A protein surface that mixes exposed hydrocarbon with charged groups poses a chemical problem: a binder has to cover the nonpolar parts without stranding polar atoms away from water. The site examined here, on a DUF29 domain-containing protein from Methylobacterium, was a largely helical surface of this kind, and the binder was a 119-residue nanobody (VHH). All structures were computed, and every statement about binding came from a prediction of the interface rather than a measurement.

Target sequence: MVEPAPGTPAALVRRLLANLLKAALTADDRHSLAWRQEARRIRSQLMANPSALERLKIDGLWWLAIGDAEAPELRAEEKMIEWGQPKICPITIAEISASDFDVDRAVQHLRETAATG

Starting nanobody sequence: QWQLVESGGGLVQAGGSLRLSCTASGFTTRIEGTGWYRQTAGNEREWVAFISSGGKTNYADSVKGRFTISRDNAKNTVYLQMNSLKPEDTAVYYCAAFYFTDDENSWYWGQGTPVTVSS

This is the structural model for those sequences.
Amino acid sequence: MVEPAPGTPAALVRRLLANLLKAALTADDRHSLAWRQEARRIRSQLMANPSALERLKIDGLWWLAIGDAEAPELRAEEKMIEWGQPKICPITIAEISASDFDVDRAVQHLRETAATG
Amino acid sequence: QWQLVESGGGLVQAGGSLRLSCTASGFTTRIEGTGWYRQTAGNEREWVAFISSGGKTNYADSVKGRFTISRDNAKNTVYLQMNSLKPEDTAVYYCAAFYFTDDENSWYWGQGTPVTVSS
Repeated sequence: MVEPAPGTPAALVRRLLANLLKAALTADDRHSLAWRQEARRIRSQLMANPSALERLKIDGLWWLAIGDAEAPELRAEEKMIEWGQPKICPITIAEISASDFDVDRAVQHLRETAATG
Repeated sequence: QWQLVESGGGLVQAGGSLRLSCTASGFTTRIEGTGWYRQTAGNEREWVAFISSGGKTNYADSVKGRFTISRDNAKNTVYLQMNSLKPEDTAVYYCAAFYFTDDENSWYWGQGTPVTVSS
């Protein structure tokens, strides 16, 4: 029996950040809920081996995730081009791996960071 | 052997234009994106622009609207078109390739190409 290989830690962090971004950008509560749920699933998968996160360079993953976050469900004015984006990822690897990491809090932080520019 | 070679730098008057090229060869892993950075003496490298393998672009505020990053996959080359150049754009420009390995990710740096913008 062969299960699909899990994504690499870098690919999973990229997907996590993209789902958090989409959840933060959308005004649609159903889409936001779905993307938050996916972010929780991905974070749980990462926490099966949290030491794998220690050497990741989040800045490149952040920029890849911004591109991934251009979901078809977002309206044009909700896309990152319309909202601006932080130059530095506002979430650290240490925060993602912390036992008190909370997806809803992370989404709110991203919304606040995007609003201030 | 991995190589990332910048070209196209030089001396230009303010208001002028230059196009930098960054050609990748010999990479044994997928390049996920390419960035341009710049550095003046005594300062840390400053990010300028990024283009992902999917074609999405990002720009630092100081160059937005003046610089354009693009990619030609057939030539394994990323370009930085720099228009309306200002003296504060004077720097050594580096390209950097972002890549993954099995359990980490990293940047591979070129050697740099100098750009001087005179008044």

Residues were numbered sequentially along each chain, not by an antibody scheme. In the starting model, nanobody residues Trp47 (framework), Phe50 (CDR2), and Phe98, Phe100 and Trp107 (CDR3) together covered target Gly60, Leu61, Trp63 and Leu64, with salt bridges and hydrogen bonds around them. Each variant was compared with the baseline, the best design up to that point.

## Variant 1

Phe50→Tyr, in CDR2, ranked worse than the starting design and was dropped. The phenylalanine had rested against target Trp63 and Leu64. The variant could not be placed reliably, so its contacts were unknown, but the added hydroxyl may have been hard to accommodate on this nonpolar surface.

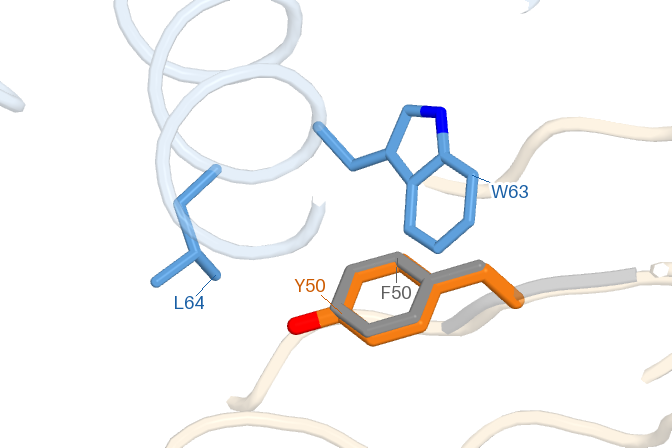
Phe50→Tyr overlaid on the earlier pose beside Trp63 and Leu64, with the old side chain gray, the new one orange and target residues blue. Dashes in these pictures mark polar contacts in a single prediction; some don't hold up in repeat predictions, and the text doesn't count them.

## Variant 2

Ser52→Gly, in CDR2, was predicted to improve binding and entered the baseline. Both residues only grazed target Leu64, while nanobody Asn105 gained a contact with target Ala10. Removing the side chain may have let the loops settle differently, although the local contacts offered no explanation.

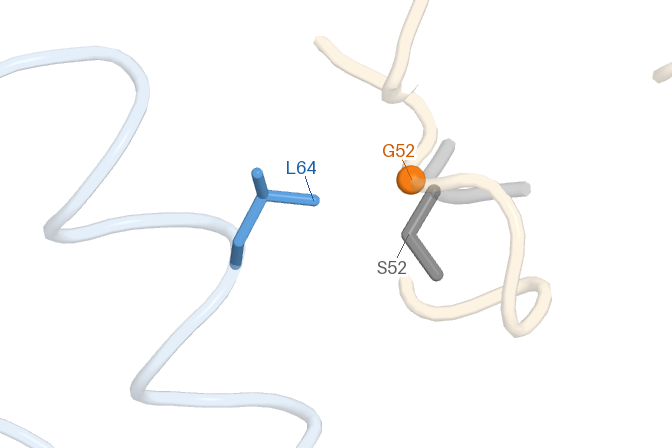
Ser52→Gly beside target Leu64.

## Variant 3

Phe98→Glu, in CDR3, had a strongly negative predicted effect and was rejected. The ring had covered target Gly60, Leu61 and Leu64, and no dependable pose emerged without it. A carboxylate there would probably lose its hydration while supplying little nonpolar surface in return.

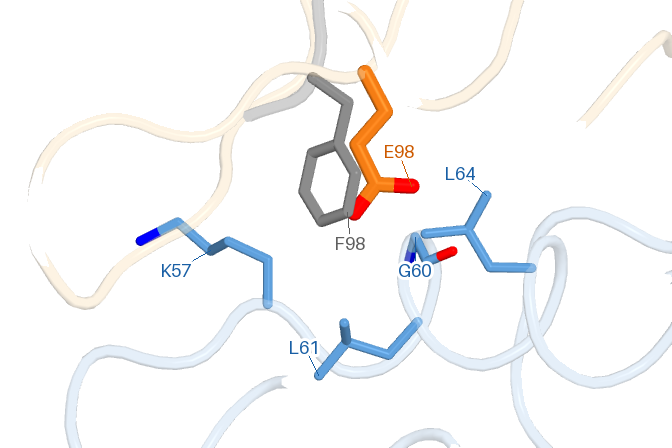
Phe98→Glu with target Lys57, Gly60, Leu61 and Leu64.

## Variant 4

With Glu104→Gly, in CDR3, predicted affinity increased greatly, and the replacement was kept. Glutamate had lain against target Arg55, whereas glycine made only glancing contact with target Ala10 and Leu56. New packing therefore did not account for the gain. Glycine may have eased a turn in the loop, or removed a charge that was costly to shield from water.

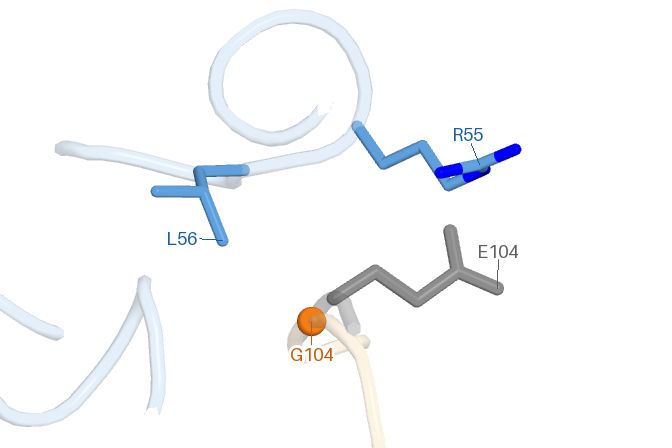
Glu104→Gly near target Arg55 and Leu56.

## Variant 5

Thr29→Tyr + Lys56→Ser ranked better, and both were carried forward. In CDR1, Thr29 had lacked a stable contact, and tyrosine just reached target Met1 and Val2. In CDR2, Lys56 had packed against target Gly67 and formed a salt bridge with Glu70, while serine only skimmed target Trp63 and Gly67. That salt bridge appeared dispensable, but neither replacement could be credited alone.

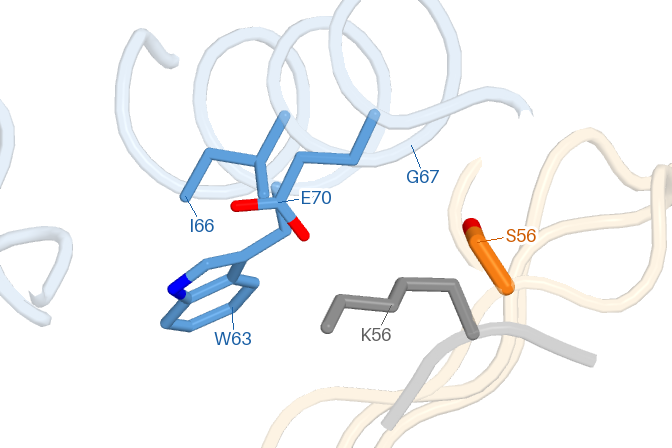
Lys56→Ser with target Trp63, Ile66, Gly67 and Glu70.

## Variant 6

Phe50→Tyr, now made on the updated baseline, was predicted to be severely damaging and was discarded. Packing against target Trp63 and Leu64 again gave way to an uncertain pose. The intervening replacements had apparently done nothing to make a hydroxyl acceptable here.

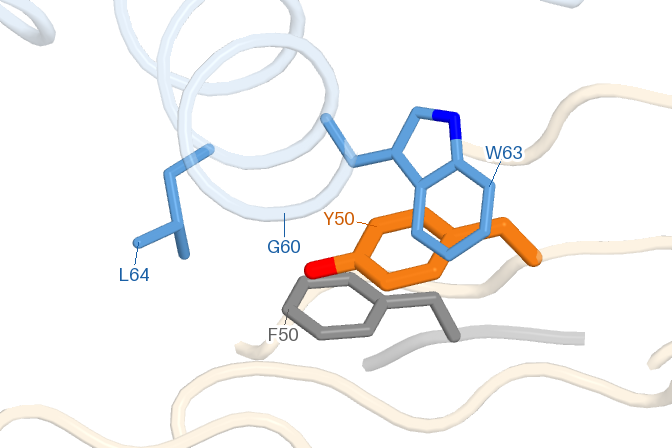
Phe50→Tyr with target Gly60, Trp63 and Leu64.

## Variant 7

Asp102→Tyr + Asn105→Leu, both in CDR3, ranked far worse, and the baseline stood. Asp102 had only brushed target Thr8 and Pro9, but Asn105 had contacted target Ala10, Leu56 and Lys57 and hydrogen-bonded to the Lys57 backbone. A leucine side chain cannot make that bond, which suggested a cause. However, the variant had no reliable pose and the two effects were not separated.

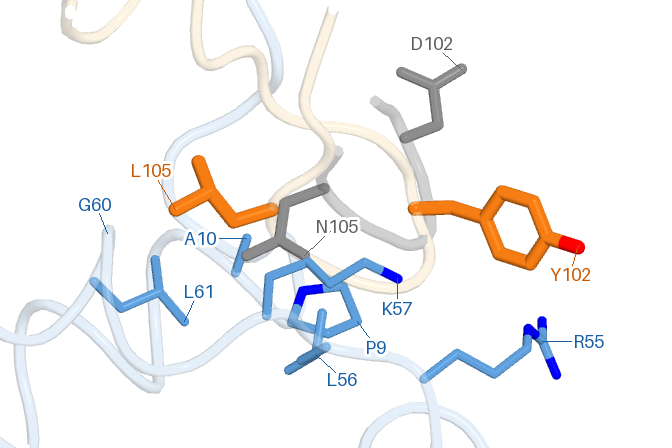
Asp102→Tyr + Asn105→Leu overlaid on the earlier pose, near target residues including Pro9, Ala10, Leu56 and Lys57.

## Variant 8

Phe50→Leu was predicted to impair binding greatly and was not retained. Leucine still reached target Trp63 and Leu64, but the pose moved. Nanobody Trp47, Asn58 and Phe98 lost contact with target Lys87, Trp63 and Leu61, respectively, and nanobody Asp61 approached the like-charged target Glu82. New contacts, including a salt bridge from nanobody Glu44 to target Lys87, did not compensate. A branched side chain seemed a poor substitute for the flat ring.

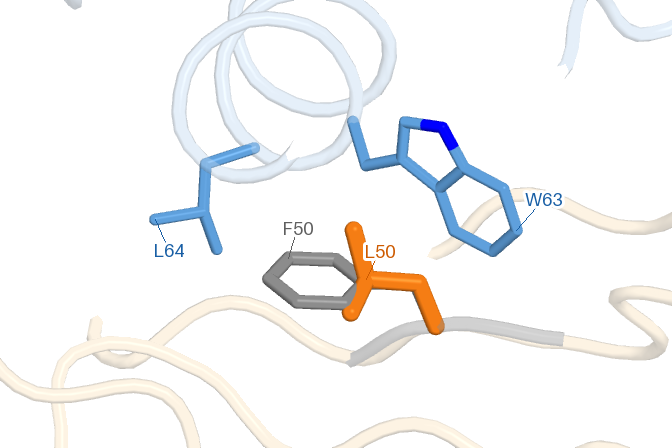
Phe50→Leu beside target Trp63 and Leu64, with the old binder overlaid on the new pose.

## Variant 9

The predicted effect of Asn58→Leu, in CDR2, was positive, and this variant became the baseline. Leucine preserved the contact with target Trp63 and extended it to Ile66, while nanobody Trp107 gained packing against target Asp59. A hydrocarbon side chain plausibly suited the neighboring indole and isoleucine better than an amide had.

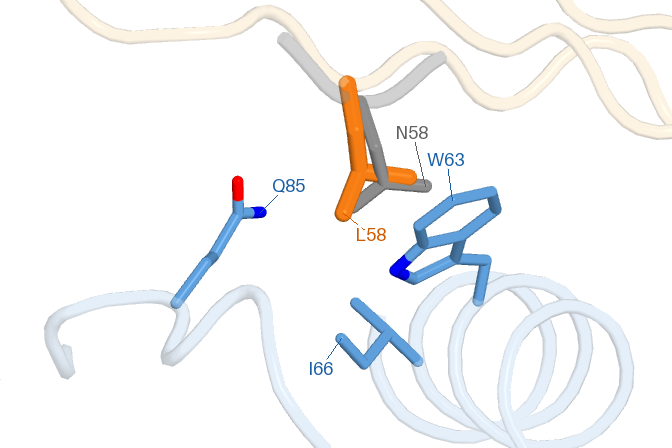
Asn58→Leu with target Trp63, Ile66 and Gln85.

## Variant 10

Phe50→Val sharply decreased predicted affinity and was rejected. Valine, probably too short to reach target Trp63 and Leu64, held no lasting contact. Nanobody Ser56 gained a hydrogen bond to the target Gly67 backbone, but Trp107 lost its bond to target Asp59, and Asn105 traded target Ala10 and Leu56 for Leu61.

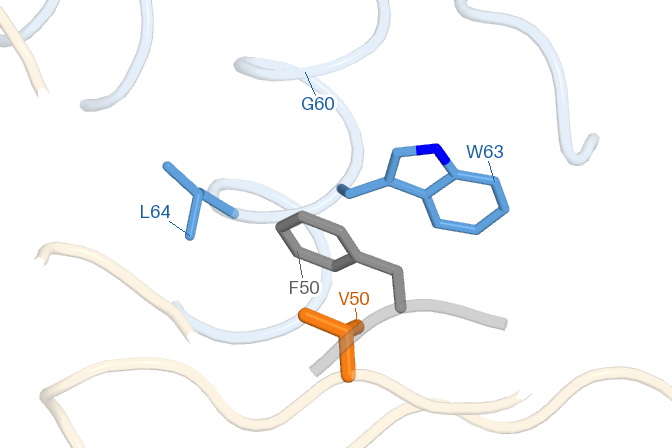
Phe50→Val with target Gly60, Trp63 and Leu64.

## Variant 11

Trp107→Phe, in CDR3, ranked far worse and was set aside. Phenylalanine still met target Trp63 but lost both the packing and the hydrogen bond with target Asp59. Aromatic character alone appeared insufficient, since tryptophan also offers a larger ring system and an NH donor.

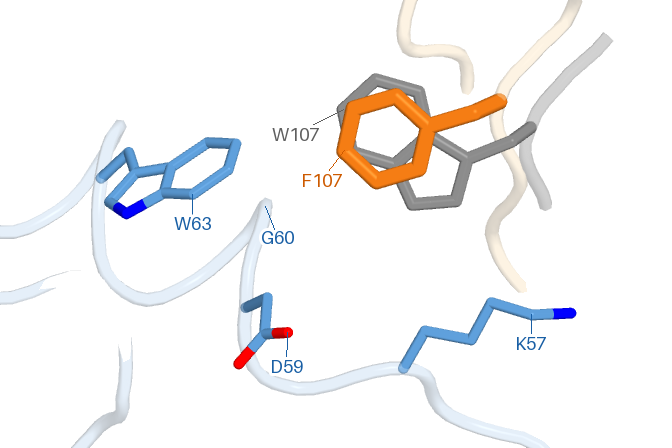
Trp107→Phe with target Lys57, Asp59, Gly60 and Trp63.

## Variant 12

Asp103→Leu, in CDR3, was predicted to be tolerated without benefit and was not adopted. Aspartate had lightly touched target Pro9 and Ala52, and leucine added only an equally faint contact with Leu56. The position was probably too peripheral for the change in polarity to matter.

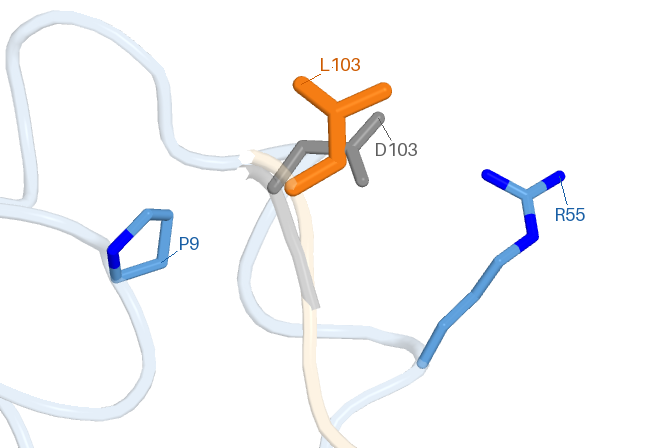
Asp103→Leu near target Pro9 and Arg55.

## Variant 13

Arg30→Tyr, in CDR1, ranked about level with the baseline, which was retained. Arginine had grazed target Val2 and Pro4, whereas tyrosine lay against Val2, Glu3 and Pro4. The extra packing may have been worth little because chain ends are often mobile.

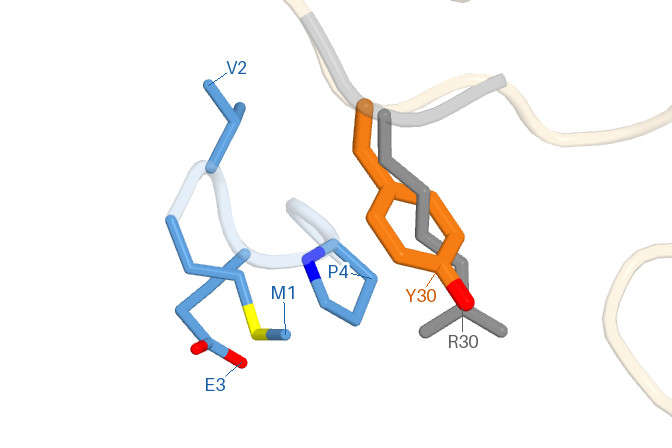
Arg30→Tyr with target Met1, Val2, Glu3 and Pro4.

## Variant 14

For Phe50→Met, the predicted effect was strongly negative, and phenylalanine stayed. Methionine kept the contacts with target Trp63 and Leu64, but, despite some new packing elsewhere, nanobody Trp107 lost its hydrogen bond to target Asp59 and its contact with Trp63. Together with tyrosine, leucine and valine, this suggested that the position needed a flat, wholly nonpolar ring to support the surrounding contacts.

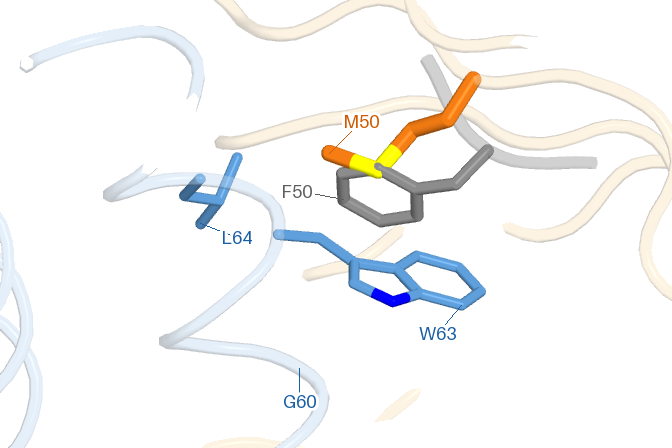
Phe50→Met with target Gly60, Trp63 and Leu64.

## Variant 15

Phe98→Trp was predicted to be highly damaging and was dropped. Tryptophan contacted target Lys57 and Gly60, giving up Leu61 and Leu64. Nanobody Asp103 gained contacts with target Arg55, but Trp107 disengaged from target Asp59. The larger ring probably did not fit the space that phenylalanine had filled.

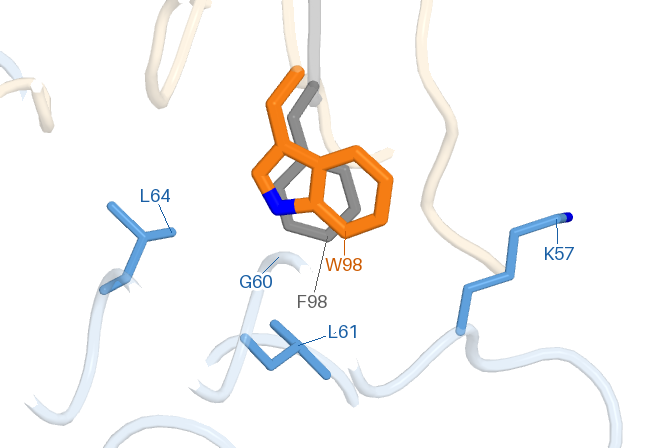
Phe98→Trp with target Lys57, Gly60, Leu61 and Leu64.

## Variant 16

Ser106→Asp, in CDR3, left predicted affinity essentially unchanged and was not carried forward. A marginal contact with target Lys57 became a salt bridge. The attraction may have been offset by the cost of partly dehydrating both charges.

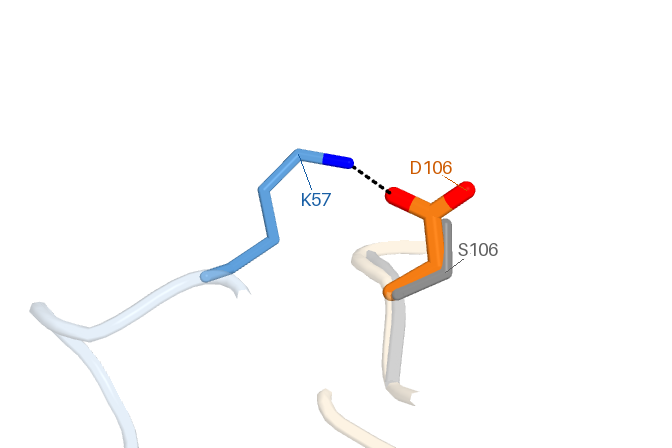
Ser106→Asp beside target Lys57.

## Variant 17

Thr28→Leu, in CDR1, had a neutral predicted effect, so the baseline stood. Threonine had only brushed target Val2, while leucine formed a backbone-to-backbone hydrogen bond with it. This bond did not involve the new side chain and, lying at the target's N-terminus, may have added little stability.

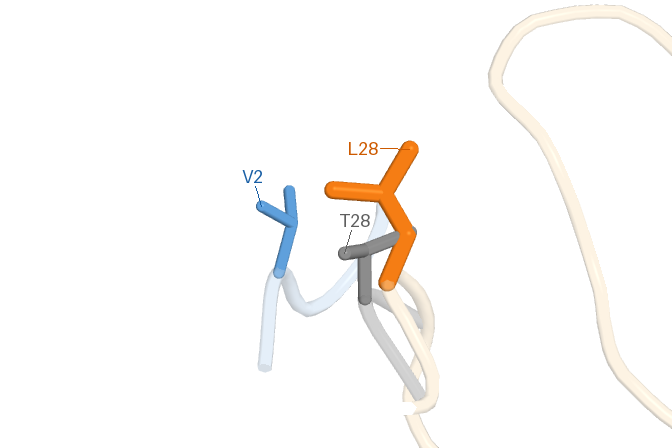
Thr28→Leu beside target Val2.

## Variant 18

Asp102→Trp + Ser106→Asp ranked about the same as the baseline, and neither was kept. Position 102 went from faint contact with target Thr8 and Pro9 to packing along Val2, Glu3, Pro4 and Ala5. Nanobody Asp106 again paired with target Lys57. Because Ser106→Asp alone had been neutral, the tryptophan probably contributed little as well.

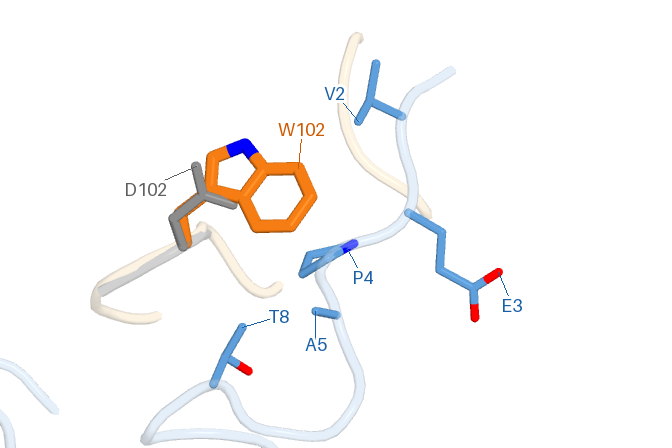
Asp102→Trp with target Val2, Glu3, Pro4, Ala5 and Thr8.

## Variant 19

Arg30→Ile was predicted to be tolerated, with no advantage, and was not adopted. The light contacts with target Val2 and Pro4 disappeared. Arginine, tyrosine and isoleucine thus ranked alike, suggesting that little depended on this side chain.

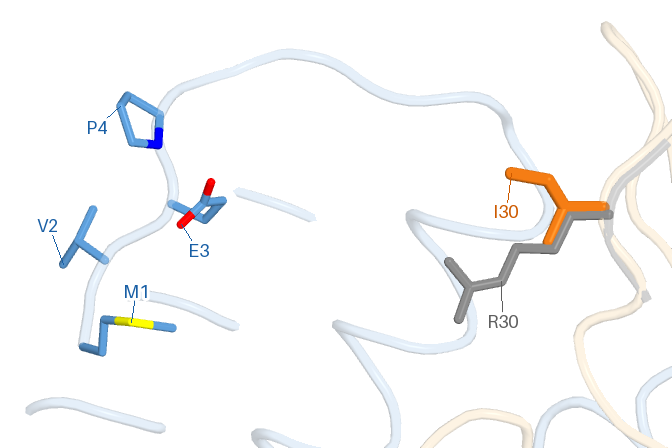
Arg30→Ile with target Met1, Val2, Glu3 and Pro4.

## Final design and the preferences of the site

The best design overall was variant 9, which carried Thr29→Tyr + Ser52→Gly + Lys56→Ser + Asn58→Leu + Glu104→Gly. It ranked far better than the start, and its interface was predicted with confidence.

Final nanobody sequence: QWQLVESGGGLVQAGGSLRLSCTASGFTYRIEGTGWYRQTAGNEREWVAFIGSGGSTLYADSVKGRFTISRDNAKNTVYLQMNSLKPEDTAVYYCAAFYFTDDGNSWYWGQGTPVTVSS

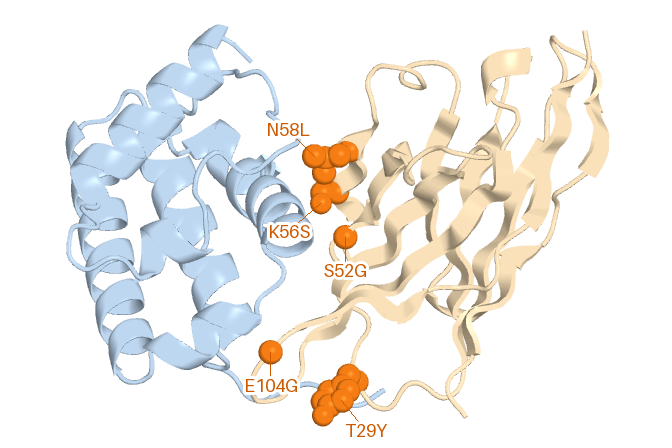
The final complex, with the target pale blue, the nanobody pale orange and side chains differing from the start as orange spheres.

The predictions favored closely fitted aromatic side chains over target Gly60, Leu61, Trp63 and Leu64. Phenylalanine outranked every alternative tried at nanobody positions 50 and 98, and position 107 favored tryptophan, which hydrogen-bonded to target Asp59. Leucine at 58 extended the nonpolar contact to target Ile66. Nanobody Trp47 and Phe100 added packing, and Glu32 and Asp61 formed salt bridges with target Arg14 and Lys87, but these four were never varied. Nanobody Asn105 bonded to the target Lys57 backbone and seemed worth preserving, although it was replaced only as part of a pair.

Around this core, glycine was predicted to be advantageous at nanobody position 52 and especially at 104, as was Tyr29 together with Ser56. Extra contacts with the target's N-terminus and a salt bridge to its Lys57 brought no predicted gain. Above all, the predictions favored leaving the central rings intact, avoiding a hydroxyl or an aliphatic side chain at 50, a negative charge or a larger ring at 98, and loss of the indole at 107.